The target was a bacterial phosphoesterase.

Target sequence: MIRIGVISDTHLSHPTKELGDLADGPFKEVEMILHAGDMTELRVLDSFSGKKVIAVCGNMDSSLVRKEFPVNRVISAGGYKIGLTHGWGAPQGIEERIARQFEGVDCIVYGHTHHPSARKREGIFFFNPGAFGGGMGSSPRTVGLLTLGEEIEAEIIYL

Starting minibinder: RTAREELADRLAQMDFDQLMKFPDENPNMNDDELQEVANVLYDQAMKTGHQGGSISEFYDRVRERVDRSERESPEQKRKMRAIADYLERFQRQ

Folding the sequences together gives this model.
Amino acid sequence: MIRIGVISDTHLSHPTKELGDLADGPFKEVEMILHAGDMTELRVLDSFSGKKVIAVCGNMDSSLVRKEFPVNRVISAGGYKIGLTHGWGAPQGIEERIARQFEGVDCIVYGHTHHPSARKREGIFFFNPGAFGGGMGSSPRTVGLLTLGEEIEAEIIYL
Amino acid sequence: RTAREELADRLAQMDFDQLMKFPDENPNMNDDELQEVANVLYDQAMKTGHQGGSISEFYDRVRERVDRSERESPEQKRKMRAIADYLERFQRQ
């Protein structure tokens, strides 16, 4: 059983205590942290000192972040293949759009919409942790957990 | 990579004025290509809002361009109307 912290759309320019505190809270027991993009500065990832971080870049990321990280990644963990991408465009049809970027994956982790979502469609588990920074207006602030065992399980954690 | 993904990457690098001219410069765009223009415009509207700008003013600029297309060729009118229809659907959540 492998636990993975999942975070997206942090929209910060500097490391913060709140991000660092995730490591002692919901991400305490995770093997790694996936960041699905829109950081928006590279140094934001310094908040996760001591944890393995795997990331992709998003549409609002700085040029430095876009040089450092790819738009898509595939991670092998717990006998599963996990696609990691930020996503683009309107929420309508986004799962179909991002799925075209991957082949043979069991799970796709994405962000962009700022709306947490966890559901299985056509044999792929789609997981959006929502936005750490929240959405526009009063949208909730969230992170996610994946648990990789006999099946993929996901939890959305409201902050 | 699919042709649709390559188009999305190209469009993502364009500013508003370039996006609004893209249909002018690309005859015979199909519905999928027009949807990708709308997806990129949606992203720019959201980015504008995130940066403290007005989403409604952004969409007003799009609407002005669409309104002008009513006096343009049937091809331009079709393309601009399709983009507007997609954006309207995207806003209805």
């Amino acid at each position: 059983m492998i636990r993975i912290g999942v975070i997206s759309d942090t929209h910060l320019s500097h490391p913060t205590k709140e991000l660092g505190d995730l490591a002692d809270g919901p991400f305490k027991e995770v093997e790694m942290i996936l960041h699905a993009g829109d950081m928006t500065e590279l140094r934001v990832l310094d908040s996760f000192s001591g944890k393995k971080v795997i990331a992709v870049c998003g549409n609002m990321d700085s040029s430095l972040v876009r040089k450092e990280f790819p738009v898509n990644r595939v991670i092998s963990a717990g006998g599963y293949k996990i696609g990691l991408t930020h996503g683009w465009g309107a929420p309508q049809g986004i799962e179909e759009r991002i799925a075209r970027q991957f082949e043979g994956v069991d799970c796709i982790v994405y962000g962009h919409t700022h709306h947490p979502s966890a559901r299985k469609r056509e044999g792929i588990f789609f997981f959006n942790p929502g936005a750490f920074g929240g959405g526009m207006g009063s949208s909730p602030r969230t992170v996610g957990l994946l648990t990789l065992g006999e099946e993929i399980e996901a939890e959305i954690i409201y902050l | 990579r699919t042709a649709r993904e390559e188009l999305a990457d190209r469009l993502a690098q364009m500013d508003f004025d370039q996006l609004m001219k893209f249909p002018d410069e690309n005859p015979n765009m199909n519905d999928d290509e027009l949807q990708e223009v709308a997806n990129v415009l949606y992203d720019q509207a959201m980015k504008t809002g995130h940066q403290g700008g007005s989403i409604s003013e952004f969409y007003d600029r799009v609407r002005e361009r669409v309104d002008r297309s009513e006096r343009e060729s049937p091809e331009q009118k079709r393309k601009m109307r399709a983009i507007a229809d997609y954006l309207e659907r995207f806003q209805r959540q």

All structures and binding outcomes described here were computed, not measured in an experiment.

The first design, A8S+R89D, was predicted to bind about as well as the starting binder, which remained the reference, the best design so far. Ala8 in binder helix 1 had rested against the target's Trp88, whereas the more polar serine only grazed it. In helix 5, arginine and aspartate at position 89 both just brushed the target's Gln92.

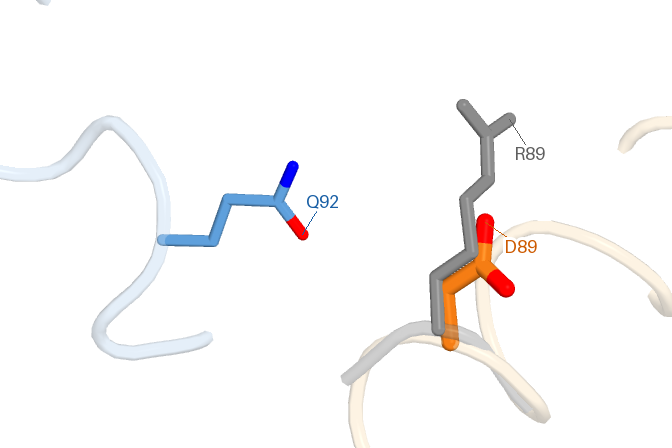
R89D is shown near target Gln92, with the old side chain in gray, the new one in orange and the target in blue. The close-ups each come from a single predicted structure, whose polar contacts are dashed; the text follows the consensus of the predictions, so the two can differ.

With D43E+F90Y, computed binding went down sharply. In the reference, Asp43 in helix 3 hydrogen-bonded to the target's His112 and Gly89 backbone, while Phe90 in helix 5 lay against target Ala90. The variant could not be placed reliably. Glutamate's extra carbon may have pushed the carboxylate past its partners, though the added tyrosine hydroxyl could also have contributed.

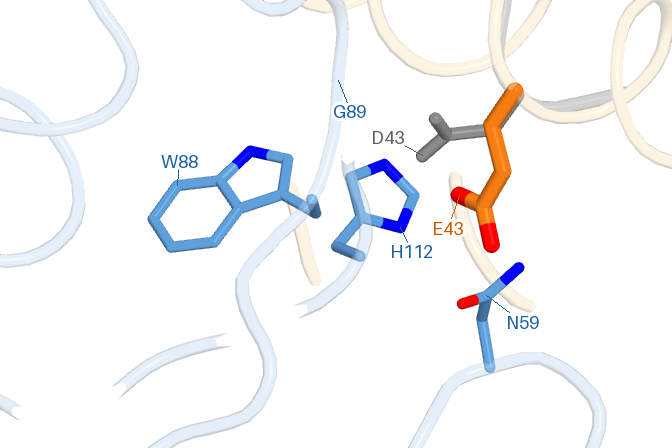
D43E is overlaid on the reference pose beside target Asn59, Trp88, Gly89 and His112.

D43M+H50F underperformed badly in silico, and its binding position was uncertain. Methionine could not supply the hydrogen bonds of the binder's Asp43. Phenylalanine kept a ring where His50, also in helix 3, had met target Met60, but gave up the polar nitrogens. Losing the aspartate's bonds was a plausible cause, although neither swap was tested alone.

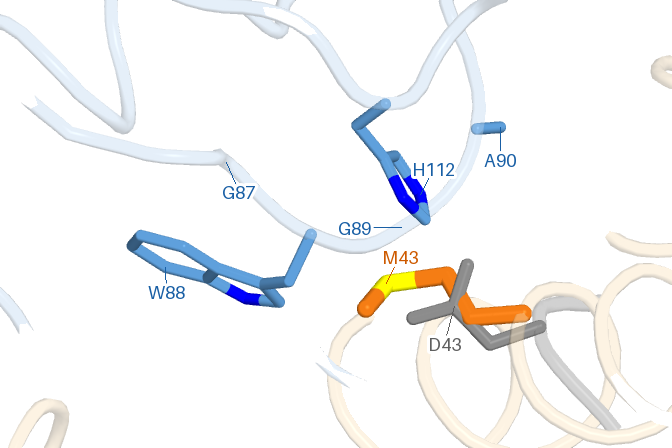
D43M is overlaid on the reference pose among target Gly87, Trp88, Gly89, Ala90 and His112.

The design D32Y+F90R was predicted to bind far worse. Asp32 in helix 3 had no lasting partner on the target, while Phe90 had made a nonpolar contact with target Ala90. A flexible, charged arginine may have been a poor substitute for that ring, but no dependable complex emerged to check this against.

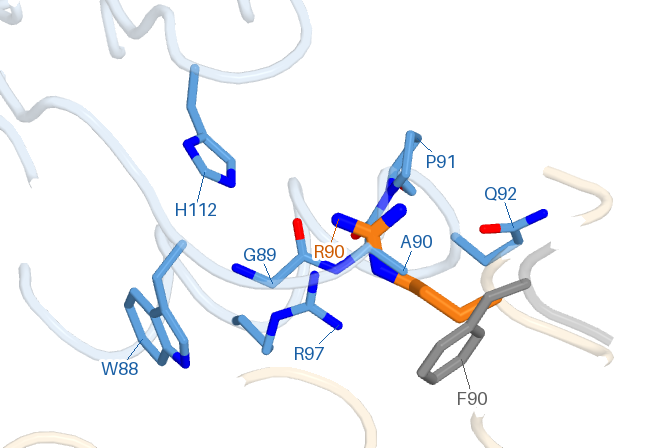
F90R is laid onto the reference pose with target Trp88, Gly89, Ala90, Pro91, Gln92, Arg97 and His112.

Computed binding went up with A12M+A82R, which became the reference. Ala12 in helix 1 had not engaged the target, but the longer methionine reached the target's Trp88, whose broad aromatic face suits a flexible, sulfur-containing side chain. Position 82 in helix 5 stayed out of the interface. Met12 thus offered the more visible explanation, though the gain belonged to the pair.

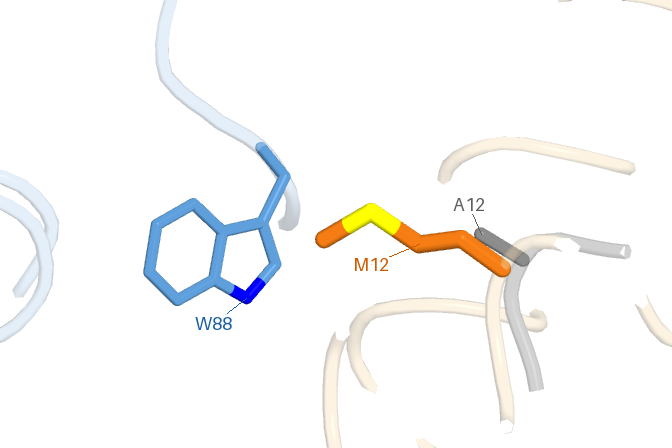
A12M is shown next to target Trp88.

N39D+H50D sent computed binding far below the new reference and left no trustworthy binding mode. Asn39 in helix 3 had sat against target Gly89 and hydrogen-bonded to the backbone of target Ala90. Aspartate has nearly the same shape, but carries a charge and lacks the amide's donor group. The second aspartate removed the binder ring that had met target Met60, so either swap could have been costly.

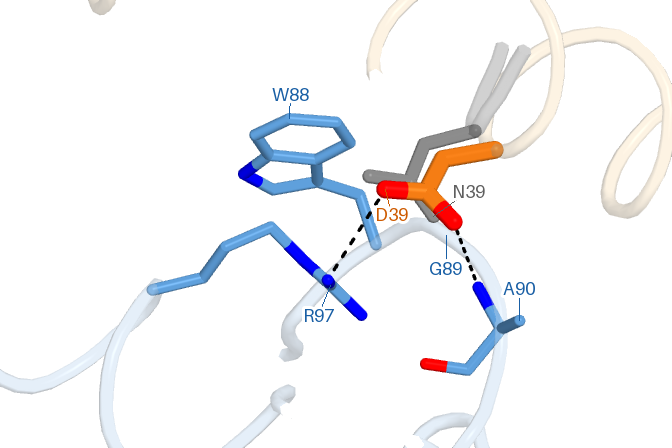
N39D appears with target Trp88, Gly89, Ala90 and Arg97.

E6R+E72M outperformed the reference in silico, and both swaps were carried forward. Neither position 6 in helix 1 nor position 72 in a loop held a contact with the target, before or after, yet the binder shifted. Its Asn39 gained a hydrogen bond to target Arg97, its Tyr42 met target His112, and its Phe90 met target Pro91. In exchange, binder Glu5 lost a hydrogen bond to the backbone of target Gln101, and target Trp88 lost its contact with binder Ala8 and its hydrogen bond with binder Glu36. Removing two negative charges and adding a positive one may have favored this arrangement, but the contacts did not reveal how.

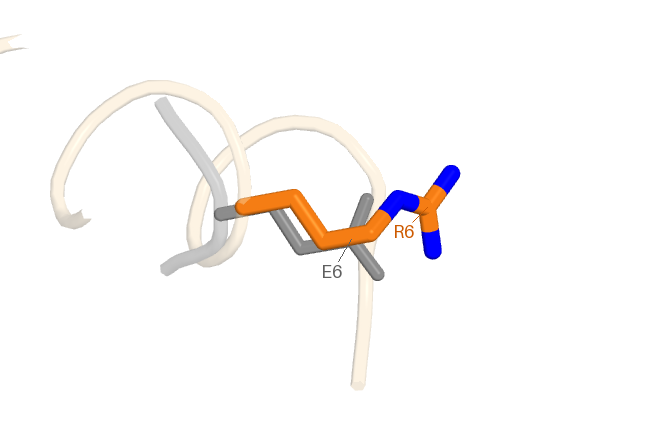
E6R is shown with the earlier binder laid onto the new pose and no target residue near enough to draw.

For A38G+N39M, predicted binding was much worse, with no reliable placement on the target. The binder's Asn39 had been nestled against target Gly89 and Arg97, hydrogen-bonding to that arginine and to the Ala90 backbone, and methionine could not replace those bonds. Binder Ala38 had only skimmed target Ala90, but glycine there may also have loosened helix 3.

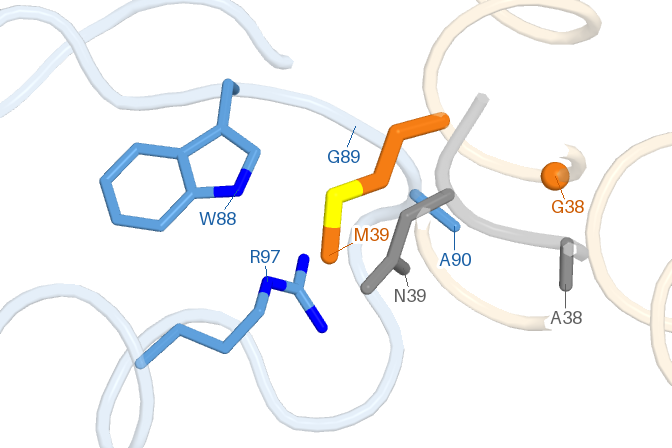
N39M and A38G are drawn with target Trp88, Gly89, Ala90 and Arg97.

I55V+S56D left computed binding essentially level and was not kept. In helix 4, Ile55 had leaned on the target's Met136, which the shorter valine hardly reached, while position 56 stayed uninvolved. Elsewhere, binder Gln93 picked up a contact with target His115. Either the Met136 contact mattered little or the new one offset its weakening.

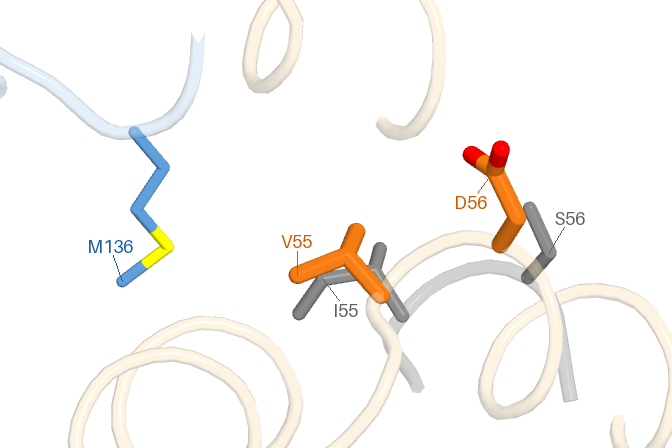
I55V and S56D are shown with target Met136.

N39S+E57D was predicted to bind far worse than the reference, and its position on the target was unresolved. The swap at 57 in helix 4 conserved the charge of a residue outside the interface. Suspicion therefore fell mainly on binder Ser39, polar but perhaps too short to bridge the target's Ala90 backbone and Arg97 as asparagine had.

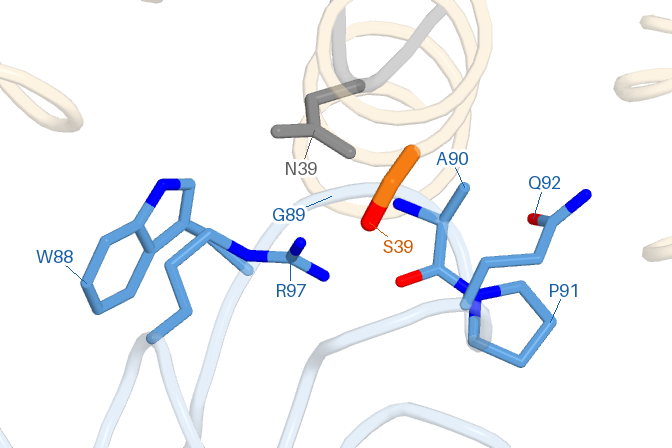
N39S is overlaid on the reference pose with target Trp88, Gly89, Ala90, Pro91, Gln92 and Arg97.

A38G+Q91H underperformed in silico. Glycine lost the faint touch of binder Ala38 on target Ala90, while histidine at 91 in helix 5 grazed target Met136 just as glutamine had. The binder's Tyr42 also lost its contact with target His112, possibly because glycine made helix 3 less rigid. The drop was smaller than with A38G+N39M, suggesting that replacing Asn39 had added to that earlier loss.

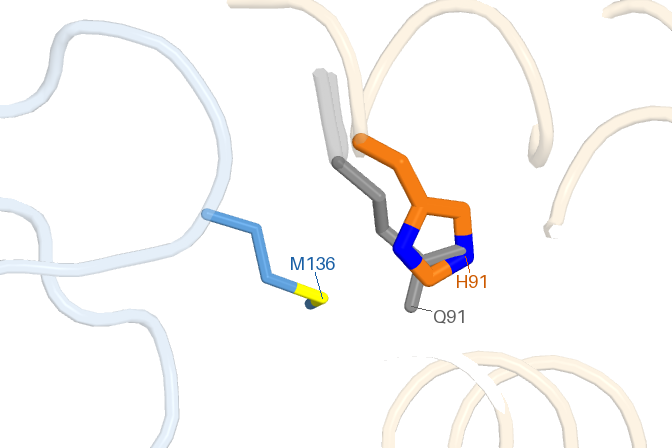
Q91H is shown beside target Met136.

Computed binding fell steeply with N39H+R92E. The binder's His39 kept hydrogen bonds to the target's Ala90 backbone and Arg97, and lay against both residues and Gly89. Glu92 in helix 5 lightly touched target Met136 and Gly137, where arginine had made no regular contact. These contacts did not explain the loss, although the bulkier ring may have formed the same bonds with poorer geometry.

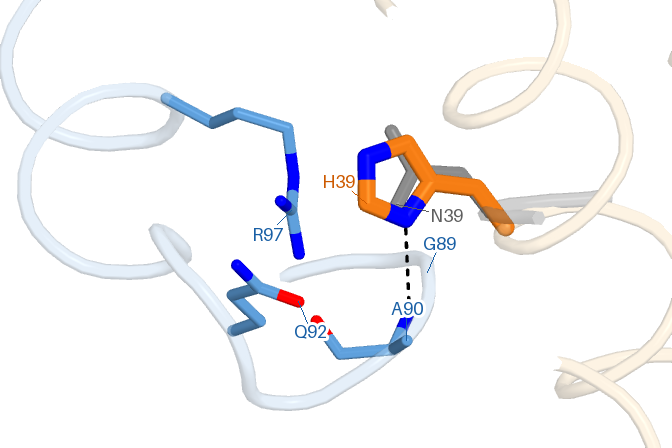
N39H appears among target Gly89, Ala90, Gln92 and Arg97.

The design N39Q+G49I underperformed by a wide margin in silico and gave no convincing complex. Glutamine retained the amide of binder Asn39 but set it one carbon farther out, perhaps out of register with target Ala90 and Arg97. Isoleucine added branched bulk to helix 3 where Gly49 had just brushed target Met136, so crowding was another possibility.

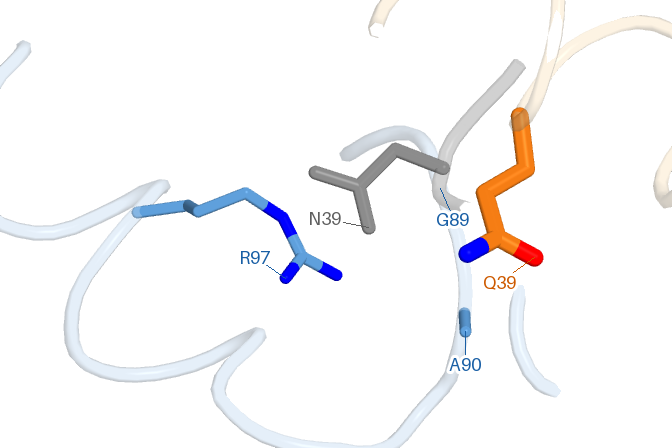
N39Q is drawn with target Gly89, Ala90 and Arg97.

P23V+Y86E was predicted to bind better and became the reference. Position 23 in helix 2 stayed outside the interface. In helix 5, Tyr86 had made glancing contact with target Pro91 and Gln92, which glutamate did not maintain. No new contact at either position accounted for the gain. Replacing proline may have steadied helix 2, or removing the tyrosine may have let neighboring binder residues settle.

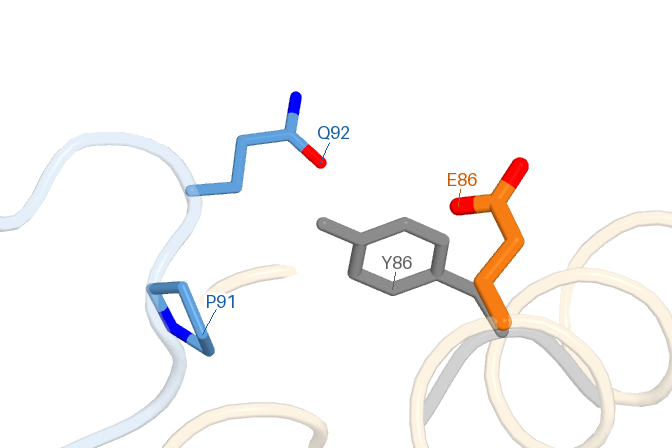
Y86E is shown with target Pro91 and Gln92.

With N39D+H50E, computed binding dropped far below that reference. Binder Asp39 kept the contact with target Gly89 and a hydrogen bond to the Ala90 backbone, and formed a salt bridge with target Arg97. Binder Glu50 still met target Met60 but lost the contact that His50 by now made with target His11. The salt bridge may not have repaid the cost of drawing carboxylates out of water and losing the ring. As before, positions 39 and 50 changed together and their effects could not be separated.

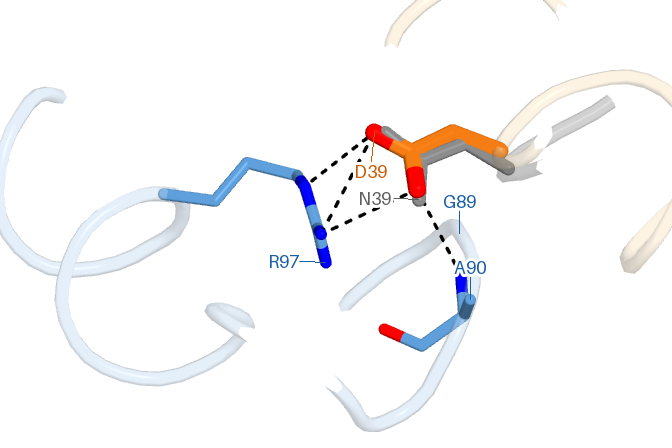
N39D is shown beside target Gly89, Ala90 and Arg97.

Y42V+E86Q was predicted to bind much worse. Tyr42 in helix 3 had spanned the target's Gly89, Ala90, Pro91 and His112, whereas valine reached only the first two. Binder position 86 engaged the target in neither form. The lost aromatic surface was the likelier cause, though removing a charge could have played a part.

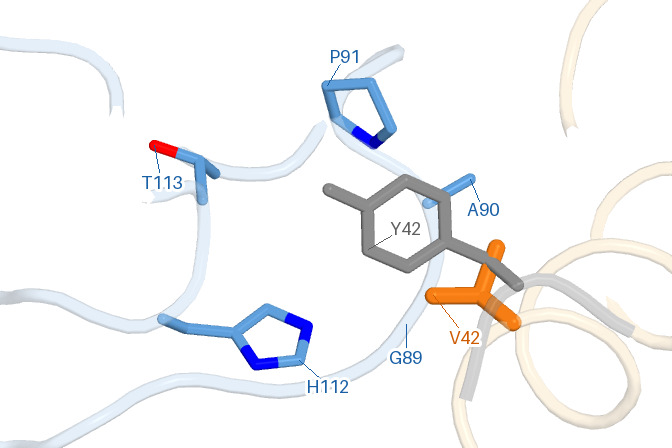
Y42V appears with target Gly89, Ala90, Pro91, His112 and Thr113.

N39S+F90R underperformed heavily in silico, and no binding position could be trusted. Serine removed the binder amide that had linked target Ala90 and Arg97, and arginine replaced a ring that now lay against target Pro91, Thr113 and His115. Each swap had accompanied a large loss before, consistent with both being unfavorable, though neither was isolated.

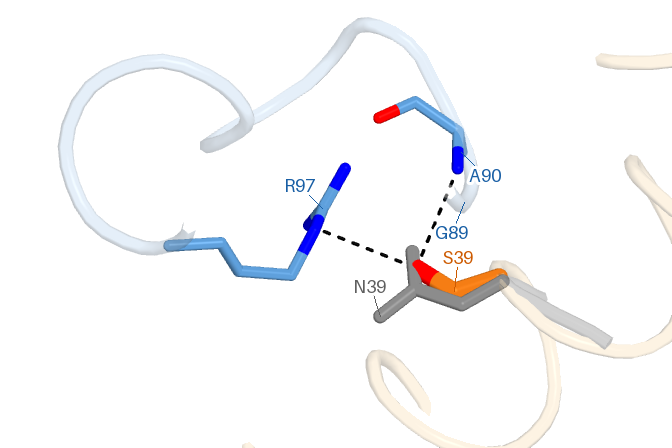
N39S is drawn with target Gly89, Ala90 and Arg97.

The best design overall carried E6R+A12M+P23V+E72M+A82R+Y86E. It was predicted to bind far better than the starting binder, with a confidently modelled interface.

Final sequence: RTARERLADRLMQMDFDQLMKFVDENPNMNDDELQEVANVLYDQAMKTGHQGGSISEFYDRVRERVDRSERMSPEQKRKMRRIADELERFQRQ

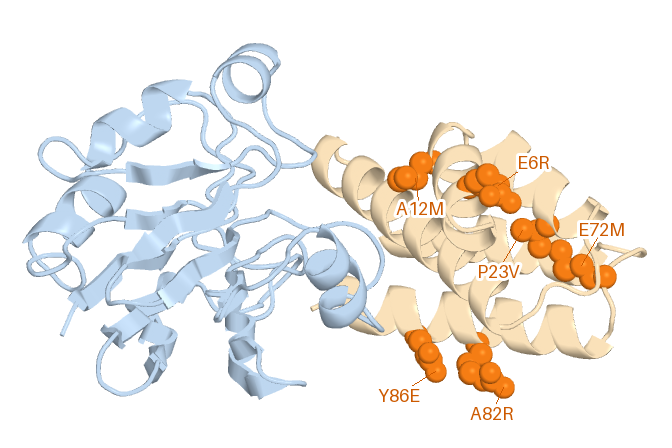
The whole final complex is shown with the target in pale blue, the binder in pale orange and side chains that differ from the start as orange spheres.

The predictions favored a binder that laid helix 3 along the target's loop from Gly89 to Gln92 and beside its His112. At binder position 39 they favored a short, neutral amide, with Asn39 bonding to the target's Ala90 backbone and Arg97. At 43 they favored a short carboxylate, with Asp43 bonding to the target's Gly89 backbone and His112. Rings surrounded this polar center: binder Tyr42 covered target Gly89 through Pro91 and His112, binder His50 met target His11 and Met60, and binder Phe90 met target Pro91, Thr113 and His115. The binder's Gln35, Met46, Lys47 and Gln93 completed the interface, but were never swapped.

The changes to avoid were resizing or charging binder Asn39, replacing Asp43, and exchanging the rings at 42, 50 or 90. Every design that did so lost much computed binding, even when a salt bridge appeared, although swaps always came in pairs. Glycine at 38 also looked unfavorable. The predicted gains came from pairs that left the central residues intact and altered the binder's periphery, and none of the six retained swaps was among the final interface's main contacts.